The target, an archaeal cytotoxic translational repressor from a toxin-antitoxin stability system: MFSVSLHPDVVKFLDRLAEPDRKRCVDVLKKLKEDPFTPRSGVDIKKLKGEKRVMYRLRIGDYRFEYFVEGNSVYVVEAFKRSRGYRK

The starting binder, an antibody Fv: VH: QVQLVQSGAEVKKPGASVKVSCKASGYTFTDYVIHWVRQAPGQGLEWVGWIFPRYGIPFYAQKFRGRVTMTRDTSISTAYMELSRLRSDDTAVYYCARRGGSNPRSGFAYWGRGTLVTVSS VL: QAVLTQPPSVSGAPGQRVTISCTGSSSNIGRKNLVHWYQQLPGTAPKLLIYGNDKRPSGVPDRFSGSKSGTSASLAITGLQAEDEADYYCQSADSSGSGEVFGGGTQLTVL

Predicted structure:
């Protein structure tokens, strides 16, 4: 099992979500403990291209969580909502 | 092609601090975590922690938490490890190391030559 | 105290096979964590010898091999040569501290 750590900014992001969305995001993020690499039903993982250091993105509805893996640790460093750039 | 070049040997008194540097070349510094490992004379390897230069996020072994600070300067591709309140049993060679390839679970394929830190009264 | 247990020393004659054990626990080797091995010659930095339990980096002879079973790992060296005289360390991730742990090291003597 992997340990999953959240950057303080990601924690703040989650704390600002409405309860149903926050619970859904937390529940899916916990699934990274089993396997942070493999896309699967209910766990929409994308490996980010164009970088020598492998980064990943977890998609949960309109929300995106970017993370890296180091040894047995998953570090979630950024969170955002997909529609942010498109409302204009 | 990948190289990790460390700062020179240091002699310190108990209670002082030491800051060891590790300059990276031959790859994109912000793409890889830098690990720190120490070895006391005649002893085994002991993991100290890591820093991810892209985010400046460090992670410390529990034994060193509160005494170690890992930082970096991305403009010169250099990682730093500072150890405070030095004791004689902190005398060791301090290595920086990096994993091989893009696999985040691979072994440490690249090592600096080490920095001897001697703590004596 | 090393978290991973290795014999302090092993010896063998040229041409023989030796093995070096690395015994851990359910929090490290036994949690499906990968095991890595390092060779350290006197006065030098460690050199990666085996990674991912059983894989050799380029330039490491095929007489070095690794394996993992349960909470233990093993390094095997066949066709022992004088230049194999060195210290050997195993390494694994450790979920109890969420970091890395090393074995205490094994001094290999070639007789």
């Amino acid at each position: 099992m992997f340990s999953v750590s959240l950057h303080p900014d990601v924690v703040k992001f989650l704390d600002r979500l409405a309860e149903p969305d926050r619970k859904r995001c937390v529940d899916v993020l916990k699934k990274l403990k089993e396997d942070p690499f493999t896309p699967r039903s209910g766990v929409d993982i994308k490996k980010l291209k164009g970088e020598k250091r492998v980064m990943y993105r977890l998609r949960i509805g309109d929300y995106r969580f970017e993370y890296f893996v180091e040894g047995n640790s998953v570090y979630v460093v950024e969170a955002f909502k997909r529609s942010r750039g498109y409302r204009k | 092609q990948v190289q990790l070049v460390q700062s020179g040997a240091e002699v310190k008194k108990p209670g002082a601090s030491v800051k060891v540097s590790c300059k990276a070349s031959g790859y994109t510094f912000t793409d890889y975590v830098i690990h720190w490992v120490r070895q006391a004379p005649g002893q085994g390897l002991e993991w100290v922690g890591w820093i991810f230069p892209r985010y400046g996020i460090p992670f410390y072994a529990q034994k060193f938490r509160g005494r170690v600070t890992m930082t970096r300067d991305t403009s010169i591709s250099t990682a730093y490890m500072e150890l405070s309140r030095l004791r004689s049993d902190d005398t060791a060679v301090y290595y920086c190391a990096r994993r091989g390839g893009s696999n985040p679970r691979s072994g440490f394929a690249y090592w600096g030559r080490g920095t001897l830190v001697t703590v004596s009264s | 105290q090393a978290v991973l247990t290795q014999p302090p020393s092993v010896s063998g004659a040229p041409g023989q096979r030796v093995t070096i054990s690395c015994t851990g626990s359910s929090s490290n080797i036994g949690r499906k964590n990968l095991v890595h091995w390092y060779q350290q010659l006197p006065g030098t930095a460690p050199k990666l010898l085996i990674y991912g339990n059983d894989k050799r980096p380029s330039g490491v002879p095929d007489r070095f091999s690794g394996s993992k079973s349960g909470t233990s790992a093993s390094l095997a060296i066949t066709g022992l040569q004088a230049e194999d005289e060195a210290d050997y360390y195993c390494q694994s991730a450790d979920s109890s501290g969420s970091g890395e742990v090393f074995g205490g090291g094994t001094q290999l003597t070639v007789l």

The site is a set of target strands and adjoining loops. E70 lies near the hydrophobic F68, Y75 and V77, while the loops contribute K52, R53, F37 and G71. Binder residues are marked HC (heavy chain) or LC (light chain) and numbered sequentially along each chain; unmarked residues are the target's. Every structure and outcome here is a computational prediction, and none comes from an assay. Each variant is built on and compared with the baseline, the best design so far.

We begin in CDR-H3 with HC P104→W. The proline rests against F37 and V69 and shares a backbone hydrogen bond with G71. Relative to the baseline, the substitution sharply lowers predicted affinity. No reliable bound arrangement emerges, so the tryptophan's contacts are unknown. Its large ring system probably cannot fit where the two backbones approach so closely.

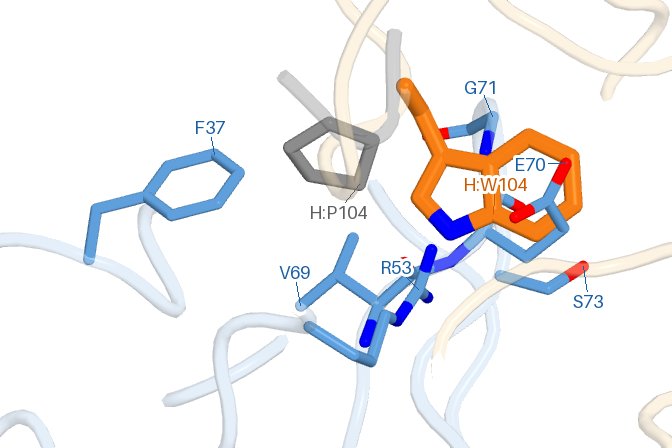
HC P104→W overlaid on the baseline pose near F37, V69 and G71, with the old side chain gray, the new one orange and target residues blue. These views use one predicted model apiece and draw its polar contacts as dashes; the text goes by what most predictions agree on, which may be fewer bonds.

In HC D31→E/R99→Y, the original aspartate touches R53 and sits near the like-charged E51, while the arginine forms a salt bridge with E70. For predicted binding, the pair is highly detrimental. The binder cannot be placed with confidence. Losing the salt bridge is a plausible cause, though the two substitutions are not separated.

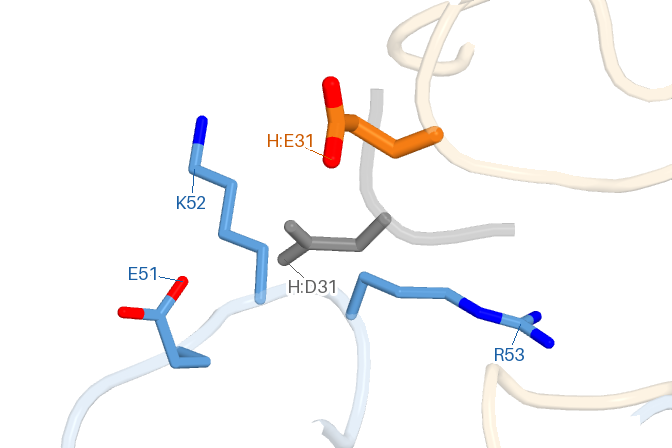
HC D31→E, shown with E51, K52 and R53.

HC R54→K exchanges one positive side chain for another in CDR-H2, where the arginine pairs with E51. It appears to have essentially no effect on modelled binding, and the baseline stays. The lysine finds no steady partner, and elsewhere LC R31 gains contact with M1. This suggests that the salt bridge to E51 contributes little, as is common when charges can be satisfied by water instead.

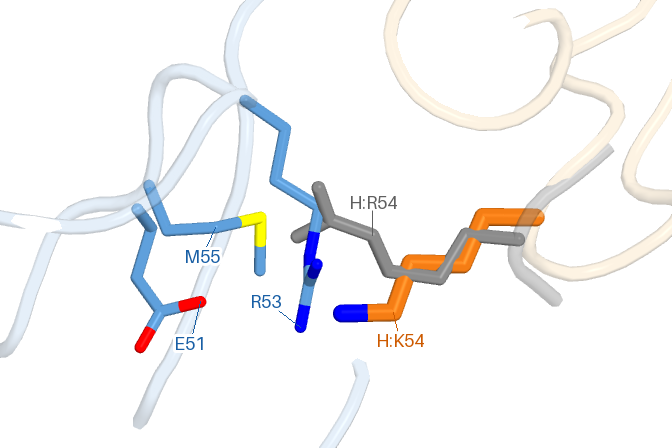
HC R54→K, shown with E51, R53 and M55.

Next comes HC W50→L/HC R99→Y/LC E100→L. The tryptophan lies against F68, E70 and Y75, the arginine pairs with E70, and the glutamate only grazes G71. Computed affinity for this variant falls far below the baseline. There is no dependable complex to inspect. Both variants containing HC R99→Y fare badly, which casts suspicion on it, but removing the broad tryptophan surface could also be costly.

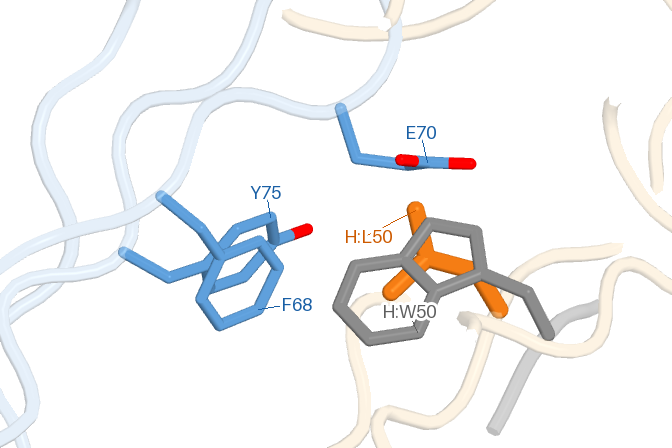
HC W50→L, shown with F68, E70 and Y75.

Now take HC F52→D/S102→G/R105→F. The phenylalanine contacts R53 and F68, the serine brushes K52 and V54, and the arginine lies against F2, F37 and G71. With these substitutions, the binder is predicted to hold the target more firmly, and all three enter the baseline.

HC D52 forms a salt bridge with R53 while still touching F68. HC G102 makes a backbone hydrogen bond with V54, and HC F105 meets F37. Elsewhere, HC Y55 trades its F68 contact for a hydrogen bond to E78, and HC D31 shifts from R53 to K52. Giving R53 an opposite charge is an attractive explanation, but this variant alone cannot assign the credit.

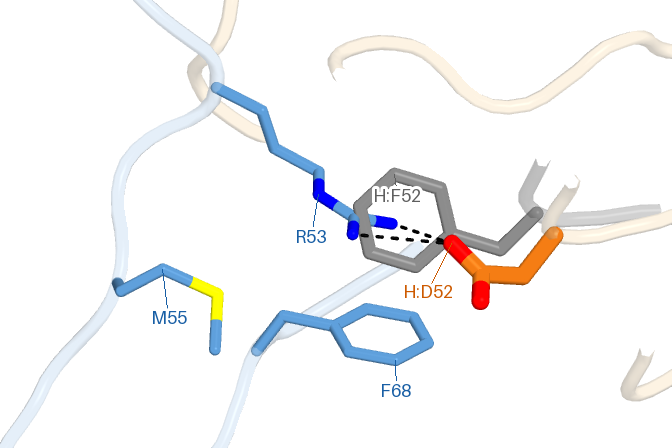
HC F52→D, shown with R53, M55 and F68.

HC V33→R/R99→K alters two residues that touch E70, the arginine also through a salt bridge. Against the new baseline, the pair greatly lowers expected affinity. No convincing binding mode is found. Positive charge near E70 is apparently not enough: arginine may crowd the valine's space, and the shorter lysine may miss the geometry of the original bridge.

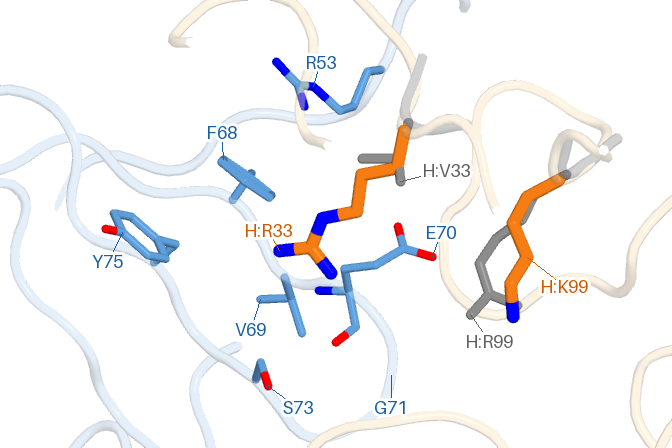
HC V33→R/R99→K overlaid on the baseline pose, with F68, E70 and Y75 among the residues drawn.

Consider HC D31→Y/G102→T. The aspartate lies against K52, and the glycine's backbone bonds to that of V54. As far as predicted binding goes, the pair is beneficial, and both substitutions are carried forward. HC Y31 keeps the K52 contact, while HC T102 rests on V54 in place of the hydrogen bond. HC Y55 also picks up M55 and F68, and HC P104 reaches E70. Closer packing probably accounts for the gain, though either substitution could be responsible.

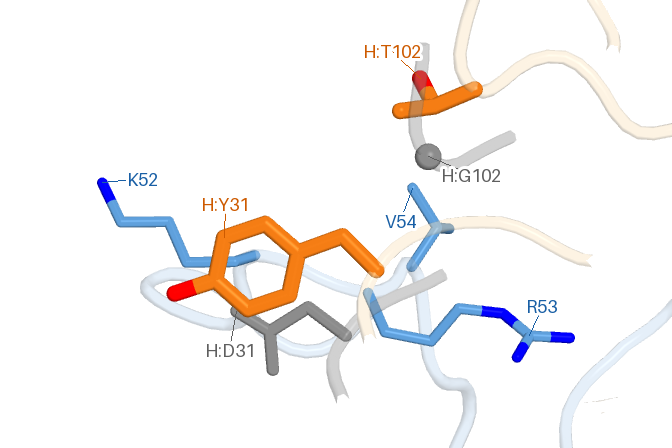
HC D31→Y/G102→T, shown with K52, R53 and V54.

HC I57→F/HC T102→V/LC N33→S replaces an isoleucine touching Y75, the threonine on V54, and an asparagine hydrogen-bonded to N72. The combination appears to impair modelled binding severely. HC F57 reaches S5, L6 and H7 as well as Y75, but HC V102 only skims its neighbours and LC S33 has no stable partner. HC P104 also loses contacts, including that with F37. The phenylalanine's wider reach seems not to offset these losses, and its bulk might contribute to them.

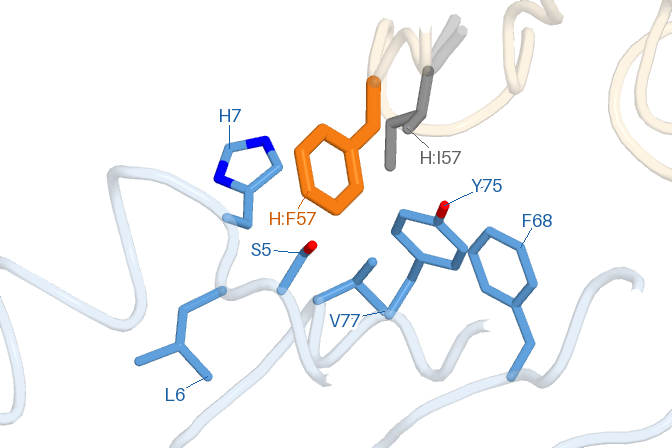
HC I57→F, shown with S5, L6, H7 and Y75.

HC D52→F restores the starting residue at a position where aspartate pairs with R53 and touches F68. The variant's predicted affinity is greatly decreased from the baseline. Phenylalanine still contacts both residues but cannot form the salt bridge, and light-chain hydrogen bonds to N72 and S3 disappear. This single reversion isolates the aspartate's value in the current design, most likely as a charge partner for R53.

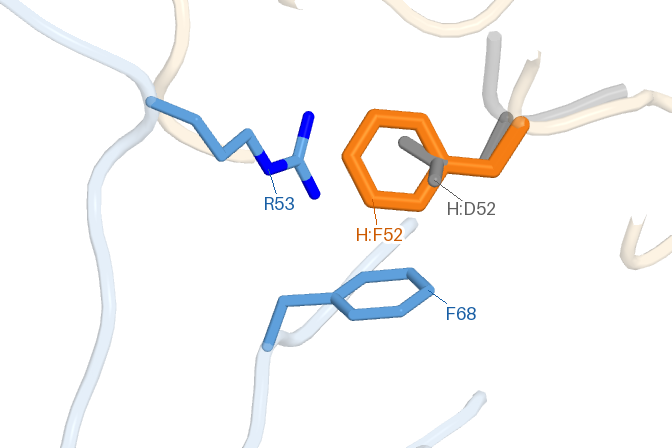
HC D52→F, shown with R53 and F68.

With HC Y55→A, we turn to a CDR-H2 tyrosine that lies across M55, F68 and V77. The binder is now expected to hold the target far less firmly. It has no well-defined position on the target. Alanine's lone methyl group presumably leaves most of this hydrophobic patch uncovered.

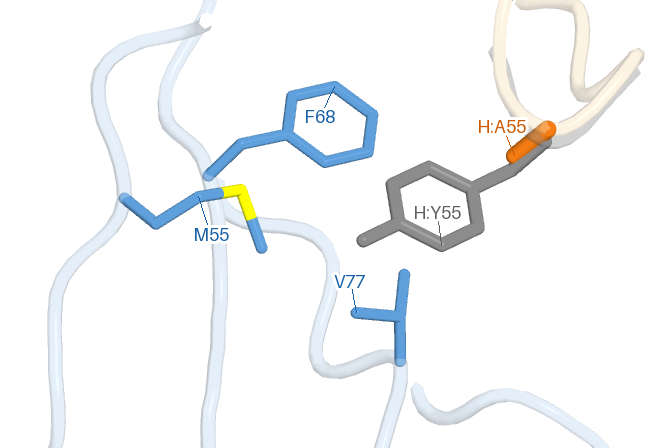
HC Y55→A overlaid on the baseline pose, with M55, F68 and V77.

HC Y55→I puts a branched aliphatic side chain in place of the same tyrosine over M55, F68 and V77. Compared with the baseline, it lowers computed affinity steeply, and again no trustworthy complex results. Taken with alanine, this suggests that hydrophobicity alone is insufficient, and that the patch favors tyrosine's reach and flat ring.

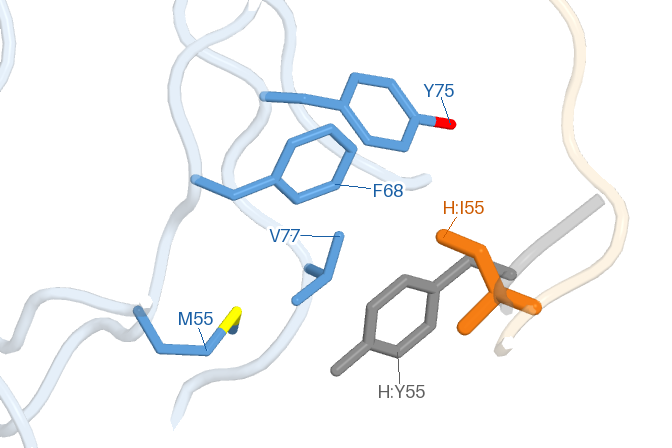
HC Y55→I, shown with M55, F68, Y75 and V77.

HC I57→V takes one carbon from the side chain touching Y75. For modelled binding, the substitution is beneficial, and it joins the baseline. Valine contacts H7 and F68 in addition to Y75, and HC Y55 extends to E78, although LC S95 and LC S98 lose hydrogen bonds to N72 and S73, respectively. The smaller side chain may let CDR-H2 settle more snugly against the strands.

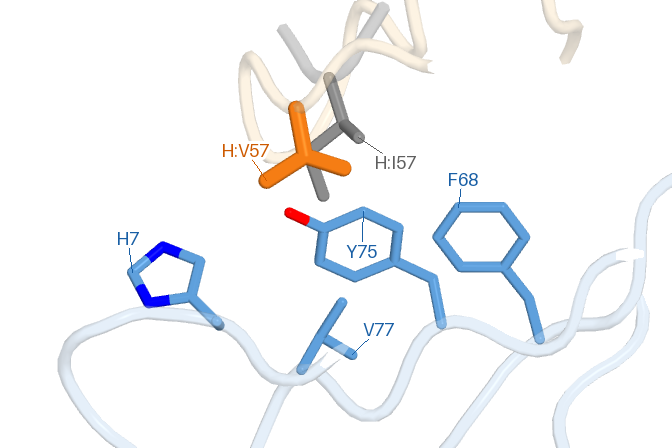
HC I57→V, shown with H7, F68, Y75 and V77.

In HC V57→I/LC R31→E/LC S98→G, the outgoing valine contacts H7, F68 and Y75, the arginine touches M1, and the serine lightly brushes F2, S3, N72 and S73. The set appears to impair predicted binding greatly. HC I57 keeps H7 and Y75 but loses F68, while LC E31 hydrogen-bonds to the backbone of M1 and the backbone of LC G98 to S73. Undoing the valine substitution probably explains part of the drop; the light chain's share is unresolved.

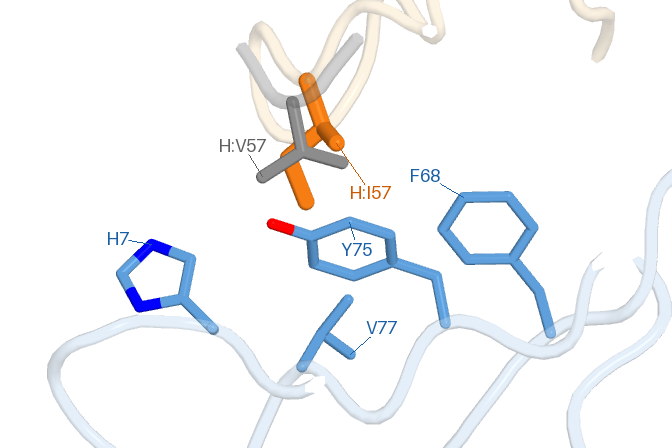
HC V57→I, shown with H7, F68, Y75 and V77.

HC Y31→E/F59→N/P104→A spans all three heavy-chain CDRs. The tyrosine touches K52, the phenylalanine grazes S3, S5 and S73, and the proline contacts F37, V69 and E70, with a backbone hydrogen bond to G71. This variant's computed affinity roughly matches the baseline, which is retained.

HC E31 still touches K52, and HC N59 skims S73. HC A104 loses F37 but preserves the proline's other interactions, and the light chain gains contacts with G71 and N72. Unless opposing effects cancel, HC position 104 seems to accept a small replacement where it rejects tryptophan. The tolerance of HC E31 also points toward HC R99→Y as the problem in their earlier pairing.

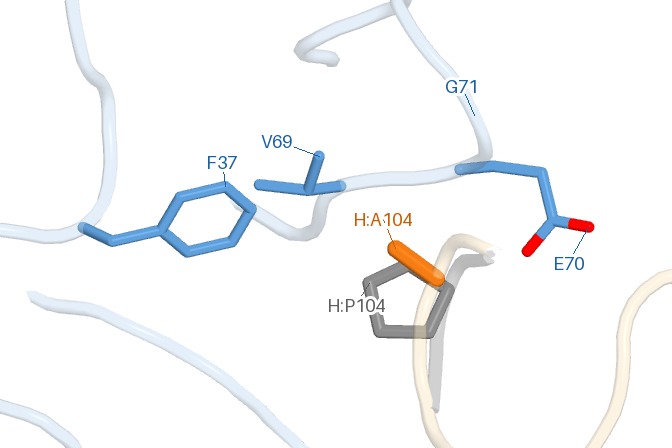
HC P104→A, shown with F37, V69, E70 and G71.

HC V33→K introduces a positive charge where valine rests against E70. With it, the binder is predicted to hold the target much less firmly. No credible bound structure is obtained. As with the arginine tried here, a long charged side chain probably finds too little room, since HC H35 and HC R99 already engage E70.

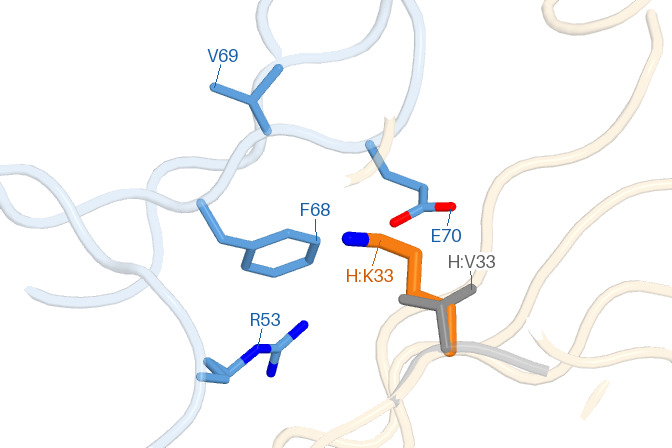
HC V33→K overlaid on the baseline pose, with R53, F68, V69 and E70.

HC V57→Y places an aromatic ring where valine meets H7, F68 and Y75. Relative to the baseline, it greatly lowers predicted affinity. Tyrosine touches P8 and Y75 but gives up H7 and F68. LC N33 loses its hydrogen bond to N72, although LC S98 regains one to S73. Bulk here likely disturbs how the loop sits, consistent with valine outperforming isoleucine and with the poor showing of the phenylalanine-containing variant.

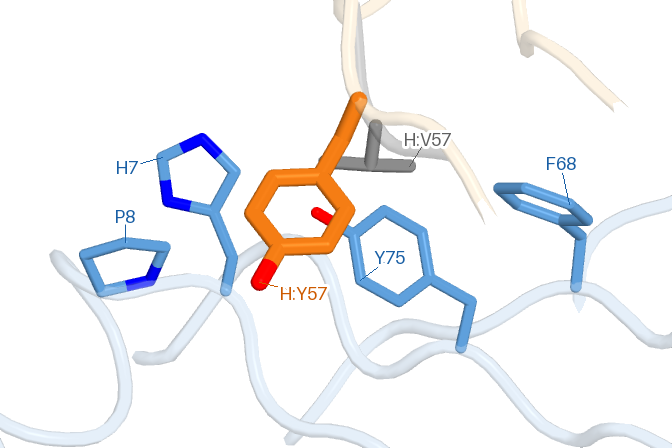
HC V57→Y, shown with H7, P8, F68 and Y75.

The best design overall carries HC D31→Y/F52→D/I57→V/S102→T/R105→F and an unchanged light chain. It is predicted to bind far better than the starting antibody, with a confidently modelled interface.

Its sequence: VH: QVQLVQSGAEVKKPGASVKVSCKASGYTFTYYVIHWVRQAPGQGLEWVGWIDPRYGVPFYAQKFRGRVTMTRDTSISTAYMELSRLRSDDTAVYYCARRGGTNPFSGFAYWGRGTLVTVSS VL: QAVLTQPPSVSGAPGQRVTISCTGSSSNIGRKNLVHWYQQLPGTAPKLLIYGNDKRPSGVPDRFSGSKSGTSASLAITGLQAEDEADYYCQSADSSGSGEVFGGGTQLTVL

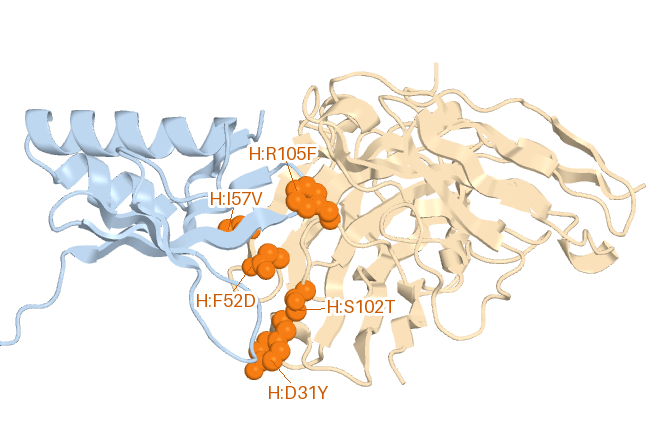
The whole final complex, with the target pale blue, the binder pale orange and the side chains that differ from the start as orange spheres.

Against this target, the predictions favor an interface carried mainly by the heavy chain. The clearest preferences are in CDR-H2: aspartate at HC 52 to pair with R53, tyrosine at HC 55 to cover M55, F68 and V77, and a compact valine at HC 57 to fit among H7, F68 and Y75. Around E70, they favor keeping the small HC V33 and probably the salt-bridging HC R99, which is only ever changed in combination. HC H35 and HC W50 complete that cluster, though their individual contributions are untested.

CDR-H3 appears best served by a small residue at HC 104 whose backbone can meet G71. HC T102 on V54, HC F105 on F2 and F37, and HC Y31 on K52 all belong to improved variants, without separate evidence for each. The light chain adds contacts with M1 and N72.

The predictions disfavor long positive side chains at HC 33, bulky rings at HC 57 or HC 104, smaller aliphatic replacements for HC Y55, and the loss of a charge partner for R53 or, probably, E70.